# Reading a binding surface one change at a time: a nanobody against a Sel1 repeat family protein from Jiella

Target, Sel1 repeat family protein: MDIQGFLASVENGGAYVEADLLVDLGMRAALGRDGGVDLVSAHMYFNLADRKGAAGAAVYRQDVAQQMTRAEIVQALKAARHWLSLH

Starting nanobody, numbered straight along the chain: QVQLQESGGGLVQPGGSLRLSCAASGTTIRGKPMGWYRQAPGKERELVASISSYDRIMYAESVEGRFTISRDNVKNTLYLQMNSLKPEDTAMYYCRDYSTASWGQGTQVTVSS

The two are predicted to dock like this:
Amino acid sequence: MDIQGFLASVENGGAYVEADLLVDLGMRAALGRDGGVDLVSAHMYFNLADRKGAAGAAVYRQDVAQQMTRAEIVQALKAARHWLSLH
Amino acid sequence: QVQLQESGGGLVQPGGSLRLSCAASGTTIRGKPMGWYRQAPGKERELVASISSYDRIMYAESVEGRFTISRDNVKNTLYLQMNSLKPEDTAMYYCRDYSTASWGQGTQVTVSS
């Protein structure tokens, strides 16, 4: 199931809750499955997942942060705030 | 206290297979987010495979199709089956429990001819 199909499943009361979707997006970014490792996006998605109560999300976020510069972390925090303003 | 103990590493030729185990004690792994990381000399630790609290499994692109993460809730053990091993898979492999923030001590995998 692609990302759009997954999102539609969540919106229609499917098996995933929104927090689990955010963990998946973070993991895809951290594992480089969408054209290379993207730690900024991974941090953003794990931050959002943590806000939604996903199990382990705070630790997922901390683990990627250990490999990020301060500027990248700031960028990820801004991206999370922007994401919340749109959703 | 929570402990994770890895085993199953060793020396293997290219193309070979190994099965890593991560035996957990002081916690149950059922429904827990877990992962495998590796660290090669001179490189940063990298995530290799993950299994989420809802059993969603993902792999790093470099190992997909060759490695399989799984867990046995009865034995309370996380596994990493590693097939078609390559010299670039040489690393110390670590088990991660994201619920307790615990690491294992690591098990060495060396792939060389």

Nobody has measured binding here; every structure and every outcome below is computed by a predictive model.

## Arginine 56 to isoleucine

What happens if a charged residue facing an acid becomes a greasy one? The binder's Arg56, in CDR2, packs against the target's Asp24 and forms a salt bridge with it. The change is arginine 56 to isoleucine.

Predicted affinity falls sharply, so the starting design remains the best design so far. Ile56 only grazes Asp24, and the neighboring Tyr54 of the binder loses its hydrogen bond to that acid. Probably a plain hydrocarbon offers Asp24 too little in exchange for the salt bridge.

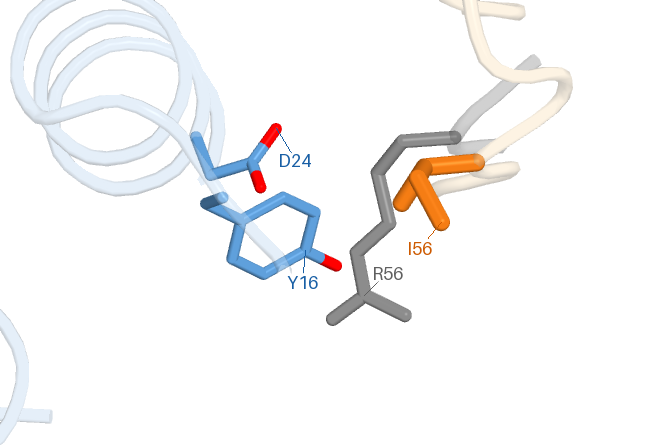
Close-up of arginine 56 to isoleucine, with the old side chain gray, the new one orange and the target's Tyr16 and Asp24 blue. These views use one predicted model apiece and draw its polar contacts as dashes; the text counts only contacts that most of the models share.

## Tyrosine 98 to leucine

Can an aliphatic side chain stand in for an aromatic one in CDR3? The binder's Tyr98 packs on the target's Val59 and Tyr60. The next step makes it leucine.

This is computed to be strongly unfavorable, and the change is dropped. Leu98 still packs on Tyr60 but no longer on Val59, and hydrogen bonds made elsewhere by the binder's Arg45 and Tyr54 disappear. The smaller, non-aromatic side chain likely covers this patch less well.

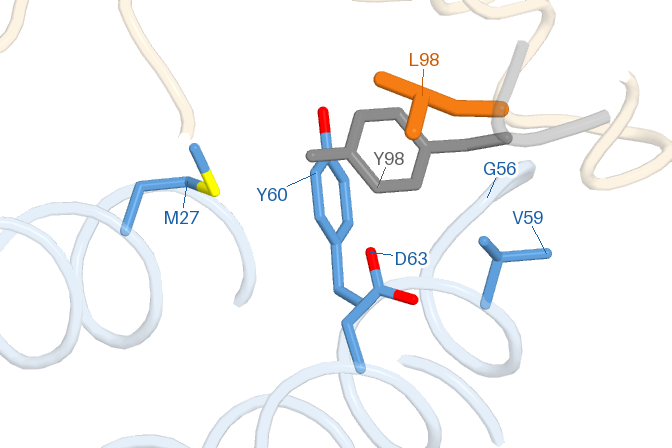
Close-up of tyrosine 98 to leucine, with the target's Met27, Gly56, Val59, Tyr60 and Asp63.

## Arginine 56 to aspartate

Back at position 56, does any charge do, or does its sign matter? Arg56 is again the starting point, with its salt bridge to the target's Asp24, and the change is to aspartate.

Predicted affinity drops by a large margin; arginine stays. Asp56 now sits close to Asp24, negative beside negative, and the binder's Tyr54 stops packing on that same acid. Repulsion between like charges is the likely reason.

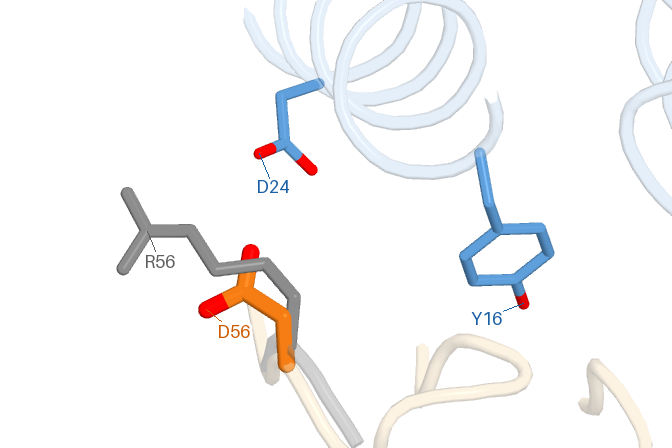
Close-up of arginine 56 to aspartate, with the target's Tyr16 and Asp24.

## Proline 33 to leucine, with tyrosine 54 to arginine

What if two loops change together? In CDR1, the binder's Pro33 packs on the target's Ala55 and Tyr60. In CDR2, Tyr54 packs on Tyr16, Asp20 and Asp24, with hydrogen bonds to Asp24 and to the backbone of Asp20. The step makes proline 33 leucine and tyrosine 54 arginine.

The pair is computed to be far worse, and neither change is kept. Leu33 holds on to Tyr60 alone. Arg54 forms salt bridges with the target's Glu18 and Asp20 but leaves Asp24. Losing that contact may outweigh the new charge pairing, though the step cannot say which change does the harm.

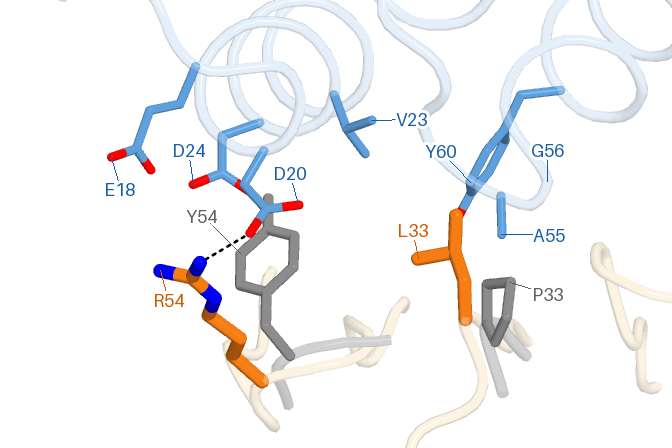
Close-up of tyrosine 54 to arginine and proline 33 to leucine, with the target's Glu18, Asp20, Val23, Asp24, Ala55, Gly56 and Tyr60.

## Tyrosine 54 to tryptophan, with tyrosine 59 to phenylalanine

Would a larger aromatic serve better at position 54? Tyr54 has the packing and hydrogen bonds just described. Tyr59, also in CDR2, reaches the target's Arg33 through a backbone hydrogen bond. The changes are tyrosine 54 to tryptophan and tyrosine 59 to phenylalanine.

Predicted affinity falls, plainly though less steeply, and the best design so far is unchanged. Trp54 packs on Asp20 and Val23 but makes no hydrogen bond to the acids, while Phe59 keeps its backbone bond. The lost polar contacts at 54 may explain the drop, but the two changes are not separated.

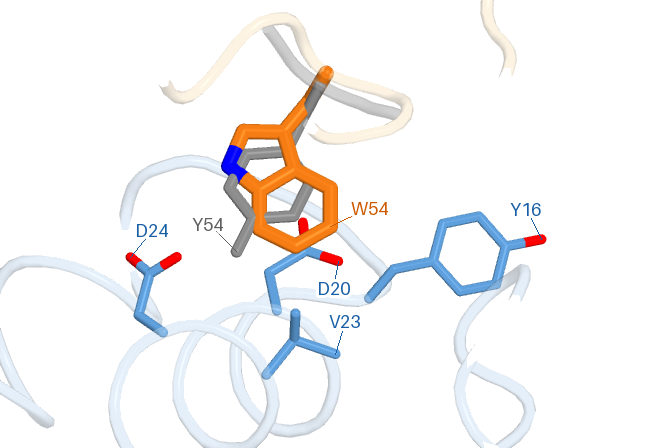
Close-up of tyrosine 54 to tryptophan, with the target's Tyr16, Asp20, Val23 and Asp24.

## Tyrosine 54 to arginine, isoleucine 57 to proline, tyrosine 59 to valine and tyrosine 98 to tryptophan

Arginine returns at 54; does different company matter? Tyr54, Tyr59 and Tyr98 still have their starting contacts, and Ile57 in CDR2 has no steady contact with the target. This step changes tyrosine 54 to arginine, isoleucine 57 to proline, tyrosine 59 to valine and tyrosine 98 to tryptophan.

Together they are computed to be favorable, and all four carry forward. Arg54 forms a salt bridge with the target's Asp20. Trp98 packs on Met27, Val59 and Tyr60 and adds a hydrogen bond to Asp63. Val59 keeps the backbone bond to Arg33, and Pro57 still touches nothing steadily. The wider aromatic surface of tryptophan is a plausible contributor, but credit belongs to the group.

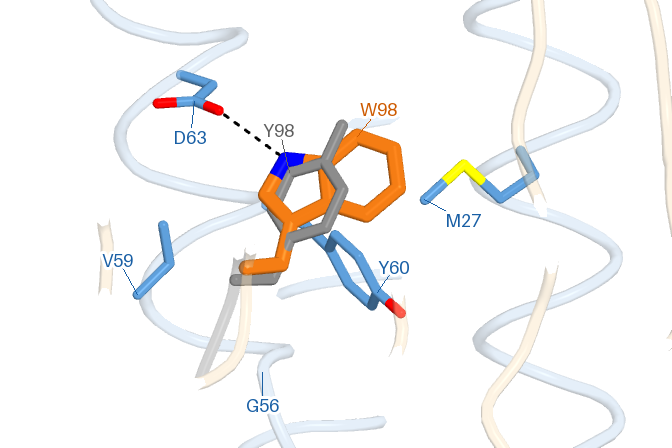
Close-up of tyrosine 98 to tryptophan, with the target's Met27, Gly56, Val59, Tyr60 and Asp63.

## Serine 50 to alanine, arginine 56 to tyrosine, methionine 58 to histidine and tryptophan 98 to leucine

How much reshaping can CDR2 and CDR3 take at once? In the best design so far, Ser50 lightly touches the target's Met27 and Leu31, Arg56 holds its salt bridge to Asp24, Met58 packs on Asp24, Met27, Arg28 and Leu31, and Trp98 has the contacts it just gained. The changes are serine 50 to alanine, arginine 56 to tyrosine, methionine 58 to histidine and tryptophan 98 to leucine.

Predicted affinity falls heavily, and none is retained. His58 gains a hydrogen bond to Asp24 but no longer packs on Arg28 or Leu31; Tyr56 only skims Asp24; Leu98 keeps just Tyr60. Lost packing surface probably contributes, with no single change to blame.

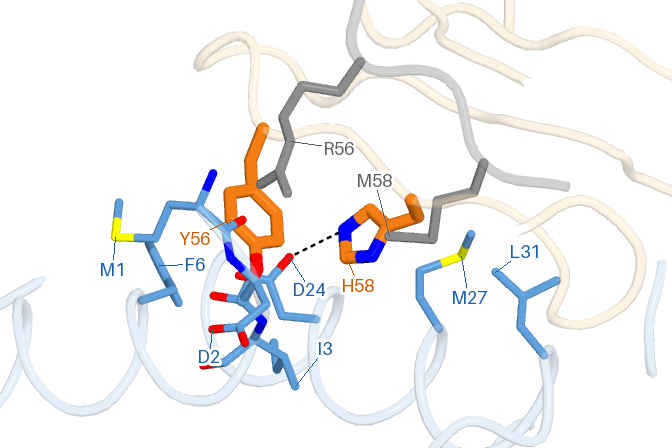
Close-up of methionine 58 to histidine and arginine 56 to tyrosine, with the target's Met1, Asp2, Ile3, Phe6, Asp24, Met27 and Leu31.

## Valine 59 to tyrosine

Was valine at 59 helping, or just along for the ride? Val59 makes only its backbone hydrogen bond to the target's Arg33. Here valine 59 alone goes back to tyrosine.

The reversal is computed to be unfavorable, so valine stays. Tyr59 keeps the same backbone bond, but the nearby Glu61 of the binder loses its backbone-to-backbone bond with the target's Leu31. Perhaps the bulkier side chain disturbs this stretch.

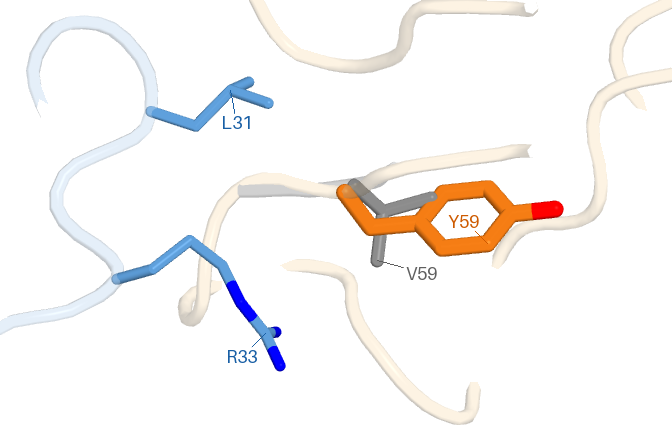
Close-up of valine 59 to tyrosine, with the target's Leu31 and Arg33.

## Serine 52 to asparagine, with tryptophan 98 to tyrosine

Can a new polar contact pay for a smaller aromatic? Ser52, in CDR2, has no steady contact, while Trp98 packs on the target's Met27, Val59 and Tyr60 and bonds to Asp63. The step takes serine 52 to asparagine and tryptophan 98 to tyrosine.

Predicted affinity falls, and both changes are set aside. Asn52 does gain a hydrogen bond to Asp24, and Tyr98 keeps the packing, but the bond to Asp63 is gone. That loss may be the reason, though the changes came as a pair.

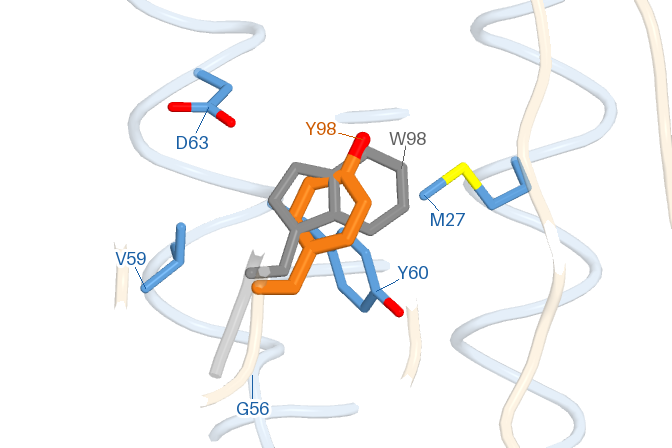
Close-up of tryptophan 98 to tyrosine, with the target's Met27, Gly56, Val59, Tyr60 and Asp63.

## Proline 33 to leucine

What does leucine do at position 33 when it comes alone? Pro33 now packs only on the target's Tyr60. The single change is proline 33 to leucine.

It is computed to be favorable, and Leu33 joins the best design so far. It packs on Val23, Gly56 and Tyr60, while the binder's Leu47 gains packing on Ala30 and Tyr60. Tyr37 gives up its hydrogen bond to Asp63. A larger hydrophobic side chain likely fills this greasy area better. The contacts do not settle why leucine appeared in a losing pair earlier; the surrounding design has since changed.

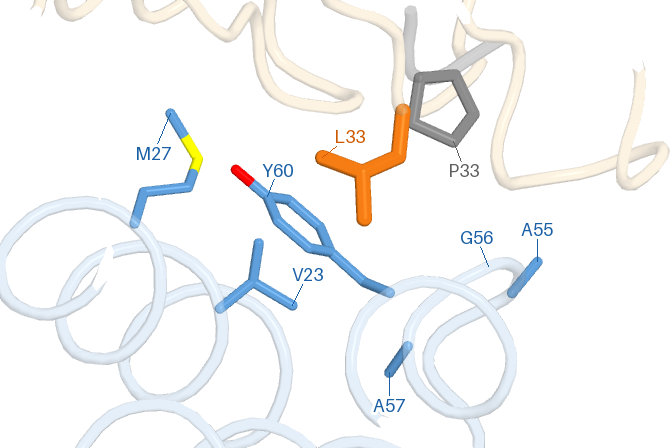
Close-up of proline 33 to leucine, with the target's Val23, Met27, Ala55, Gly56, Ala57 and Tyr60.

## Lysine 32 to asparagine, with arginine 56 to tyrosine

Must position 56 be charged? Arg56 has its salt bridge to the target's Asp24, and Lys32, in CDR1, touches nothing steadily. The changes are lysine 32 to asparagine and arginine 56 to tyrosine.

Predicted affinity rises, and both are carried forward. Tyr56 packs on Asp24 without the salt bridge, and Asn32 still has no steady contact. Tyrosine's broad aromatic face may compensate for the missing charge, but the share owed to Asn32 is unknown.

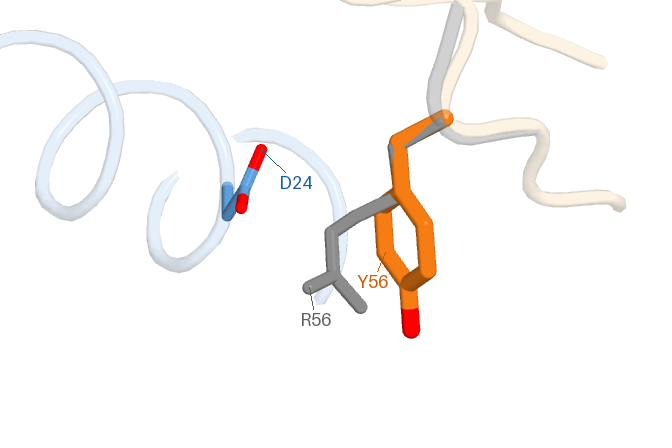
Close-up of arginine 56 to tyrosine, with the target's Asp24.

## Leucine 33 to isoleucine, with serine 99 to proline

Does the shape of a hydrophobic side chain matter, or only its greasiness? Leu33 packs on the target's Val23, Gly56 and Tyr60; Ser99, in CDR3, lightly touches Ala55 and Gly56. The step tries leucine 33 to isoleucine and serine 99 to proline.

The result is computed to be far worse, and Leu33 and Ser99 remain. Ile33 packs on Val23 and Met27 but loses Gly56 and Tyr60, while Pro99 touches what serine did. Isoleucine's different shape may suit this spot poorly, but proline's part cannot be excluded.

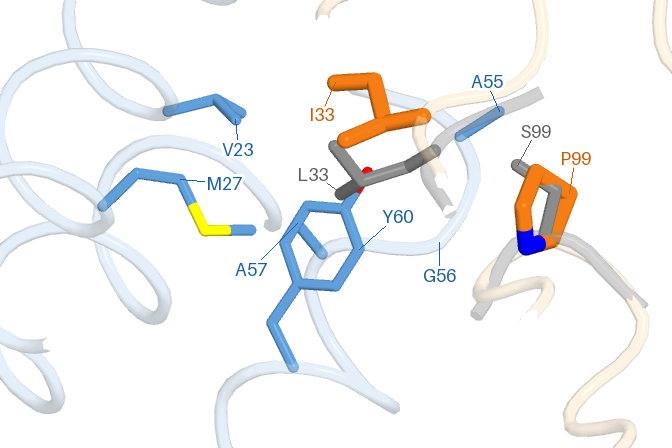
Close-up of leucine 33 to isoleucine and serine 99 to proline, with the target's Val23, Met27, Ala55, Gly56, Ala57 and Tyr60.

## Serine 52 to alanine, valine 59 to proline, tryptophan 98 to tyrosine and serine 99 to glutamine

Can extra reach at 99 support a smaller ring at 98? Ser52 now packs on the target's Met27, Val59 keeps its backbone bond to Arg33, Trp98 packs on Gly56, Val59 and Tyr60 with a hydrogen bond to Asp63, and Ser99 makes light contact. They become alanine, proline, tyrosine and glutamine, respectively.

Predicted affinity falls, and the best design so far stands. Gln99 packs on Ala55, and Ala52 and Pro59 preserve their predecessors' contacts. Tyr98 packs on Asp63 but no longer hydrogen-bonds to it, a possible cause among four mixed changes.

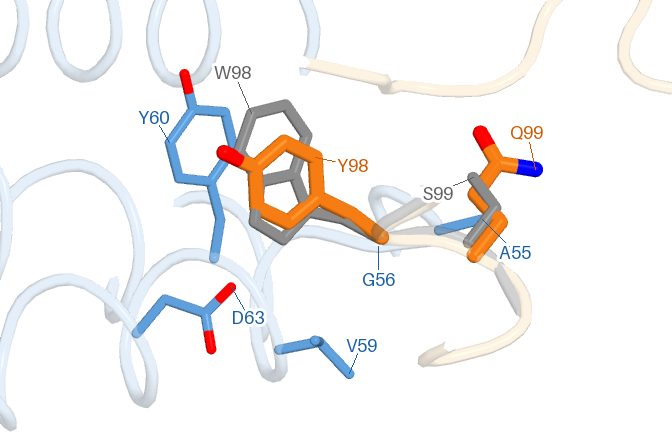
Close-up of tryptophan 98 to tyrosine and serine 99 to glutamine, with the target's Ala55, Gly56, Val59, Tyr60 and Asp63.

## Isoleucine 51 to leucine

Is every CDR2 position sensitive? Ile51 barely reaches the target's Met27, and the change is to leucine.

Predicted affinity stays about level, so isoleucine is kept. Leu51 makes the same faint contact, as might be expected when one hydrophobic residue replaces another of equal size.

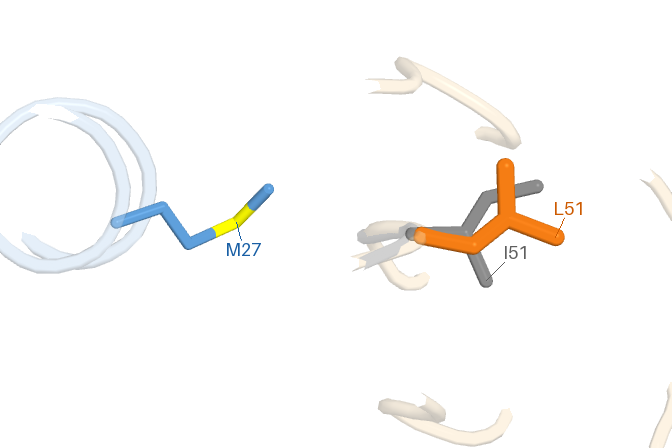
Close-up of isoleucine 51 to leucine, with the target's Met27.

## Serine 52 to threonine, with methionine 58 to lysine

Would a positive charge at 58 exploit the nearby acid? Met58 packs on the target's Asp24, Met27, Arg28 and Leu31, and Ser52 packs on Met27. The changes are serine 52 to threonine and methionine 58 to lysine.

Together they are computed to be strongly unfavorable, and both are discarded. Lys58 does form a salt bridge with Asp24, but it also lies near the positive Arg28 and loses Leu31. Like-charge repulsion is a reasonable suspect; Thr52 still packs on Met27.

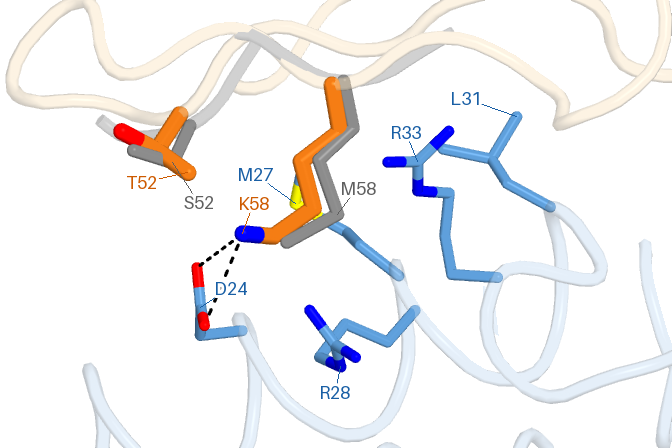
Close-up of methionine 58 to lysine and serine 52 to threonine, with the target's Asp24, Met27, Arg28, Leu31 and Arg33.

## Serine 50 to tryptophan, arginine 54 to lysine, valine 59 to tryptophan and tryptophan 98 to methionine

Can bulk be moved from CDR3 into CDR2? Ser50 packs on the target's Met27 and bonds to Tyr60; Arg54 packs on Asp20 and has salt bridges to Asp20 and Asp24; Val59 and Trp98 are as before. The step makes serine 50 tryptophan, arginine 54 lysine, valine 59 tryptophan and tryptophan 98 methionine.

Predicted affinity collapses, and all four are rejected. The model cannot place this version reliably on the target, so there are no trustworthy new contacts to read, and no one change can be singled out.

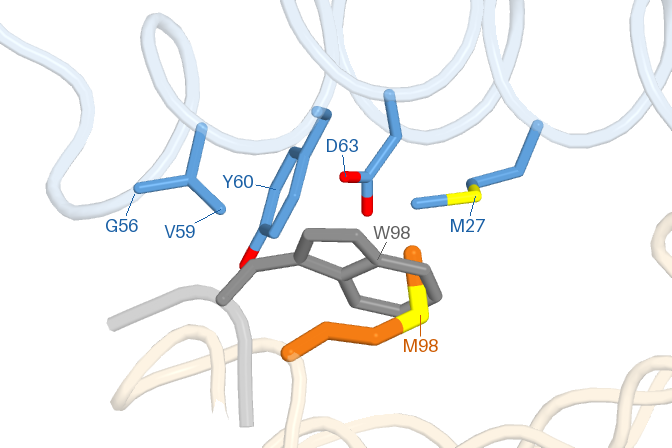
Close-up of tryptophan 98 to methionine, with the target's Met27, Gly56, Val59, Tyr60 and Asp63.

## Serine 53 to glutamine, with tyrosine 56 to phenylalanine

Does tyrosine 56 need its hydroxyl? Tyr56 packs on the target's Asp24, and Ser53, in CDR2, only brushes Asp20. The changes are serine 53 to glutamine and tyrosine 56 to phenylalanine.

The computed effect is close to nil, and neither is adopted. Gln53 gains a hydrogen bond to Asp20, while Phe56 touches Asp24 and Met27 only weakly. Either the hydroxyl matters little or the gain at 53 offsets its loss.

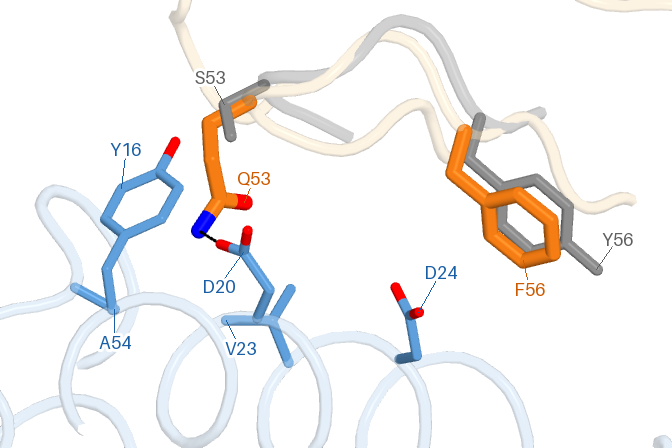
Close-up of tyrosine 56 to phenylalanine and serine 53 to glutamine, with the target's Tyr16, Asp20, Val23, Asp24 and Ala54.

## The best design overall

The best design overall is the one that took in asparagine 32 and tyrosine 56, on top of leucine 33, arginine 54, proline 57, valine 59 and tryptophan 98. Its predicted affinity is far above the starting design's.

Final nanobody: QVQLQESGGGLVQPGGSLRLSCAASGTTIRGNLMGWYRQAPGKERELVASISSRDYPMVAESVEGRFTISRDNVKNTLYLQMNSLKPEDTAMYYCRDWSTASWGQGTQVTVSS

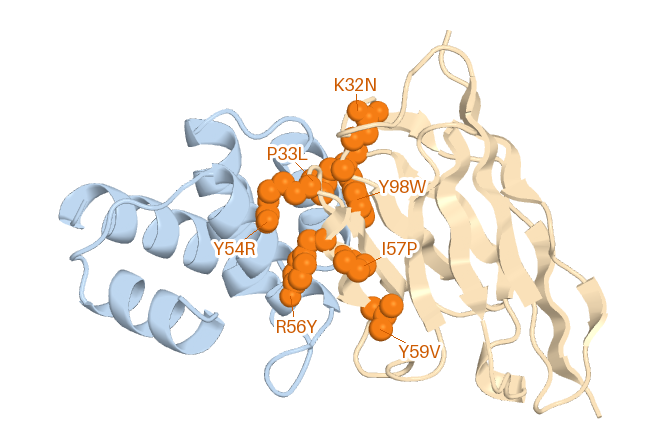
The whole final complex, target pale blue and binder pale orange, with side chains that differ from the start as orange spheres.

## What this target wants from a binder

The predictions favor a large aromatic at position 98, over the target's Val59 and Tyr60 and within reach of Asp63. Tryptophan is in the best design; leucine alone costs the starting design heavily, and every step that replaces the tryptophan loses, though always in company.

At 33, they favor leucine against Val23, Gly56 and Tyr60. Its benefit is isolated in one background; isoleucine looks poor but was tried only alongside another change.

Around the acids Asp20 and Asp24, arginine at 54 suits the final design, though its value depends on its surroundings or partners. At 56, avoid aspartate, and avoid isoleucine where arginine holds the salt bridge. Tyrosine works in the final setting, and phenylalanine may do equally well.

Methionine at 58 seems worth keeping for its packing across Asp24, Met27, Arg28 and Leu31; histidine and lysine both appear in heavy losses, never alone. At 59, valine is preferred to tyrosine in the direct comparison, even though the backbone bond to Arg33 survives either way.

The binder's Arg96, paired with Asp63, and Glu64, paired with Arg33, were never varied, so their importance is inferred from charge alone. Across the surface, the predictions favor broad hydrophobic packing with positive charge near the acids, and they warn that one new polar contact may not repay lost packing.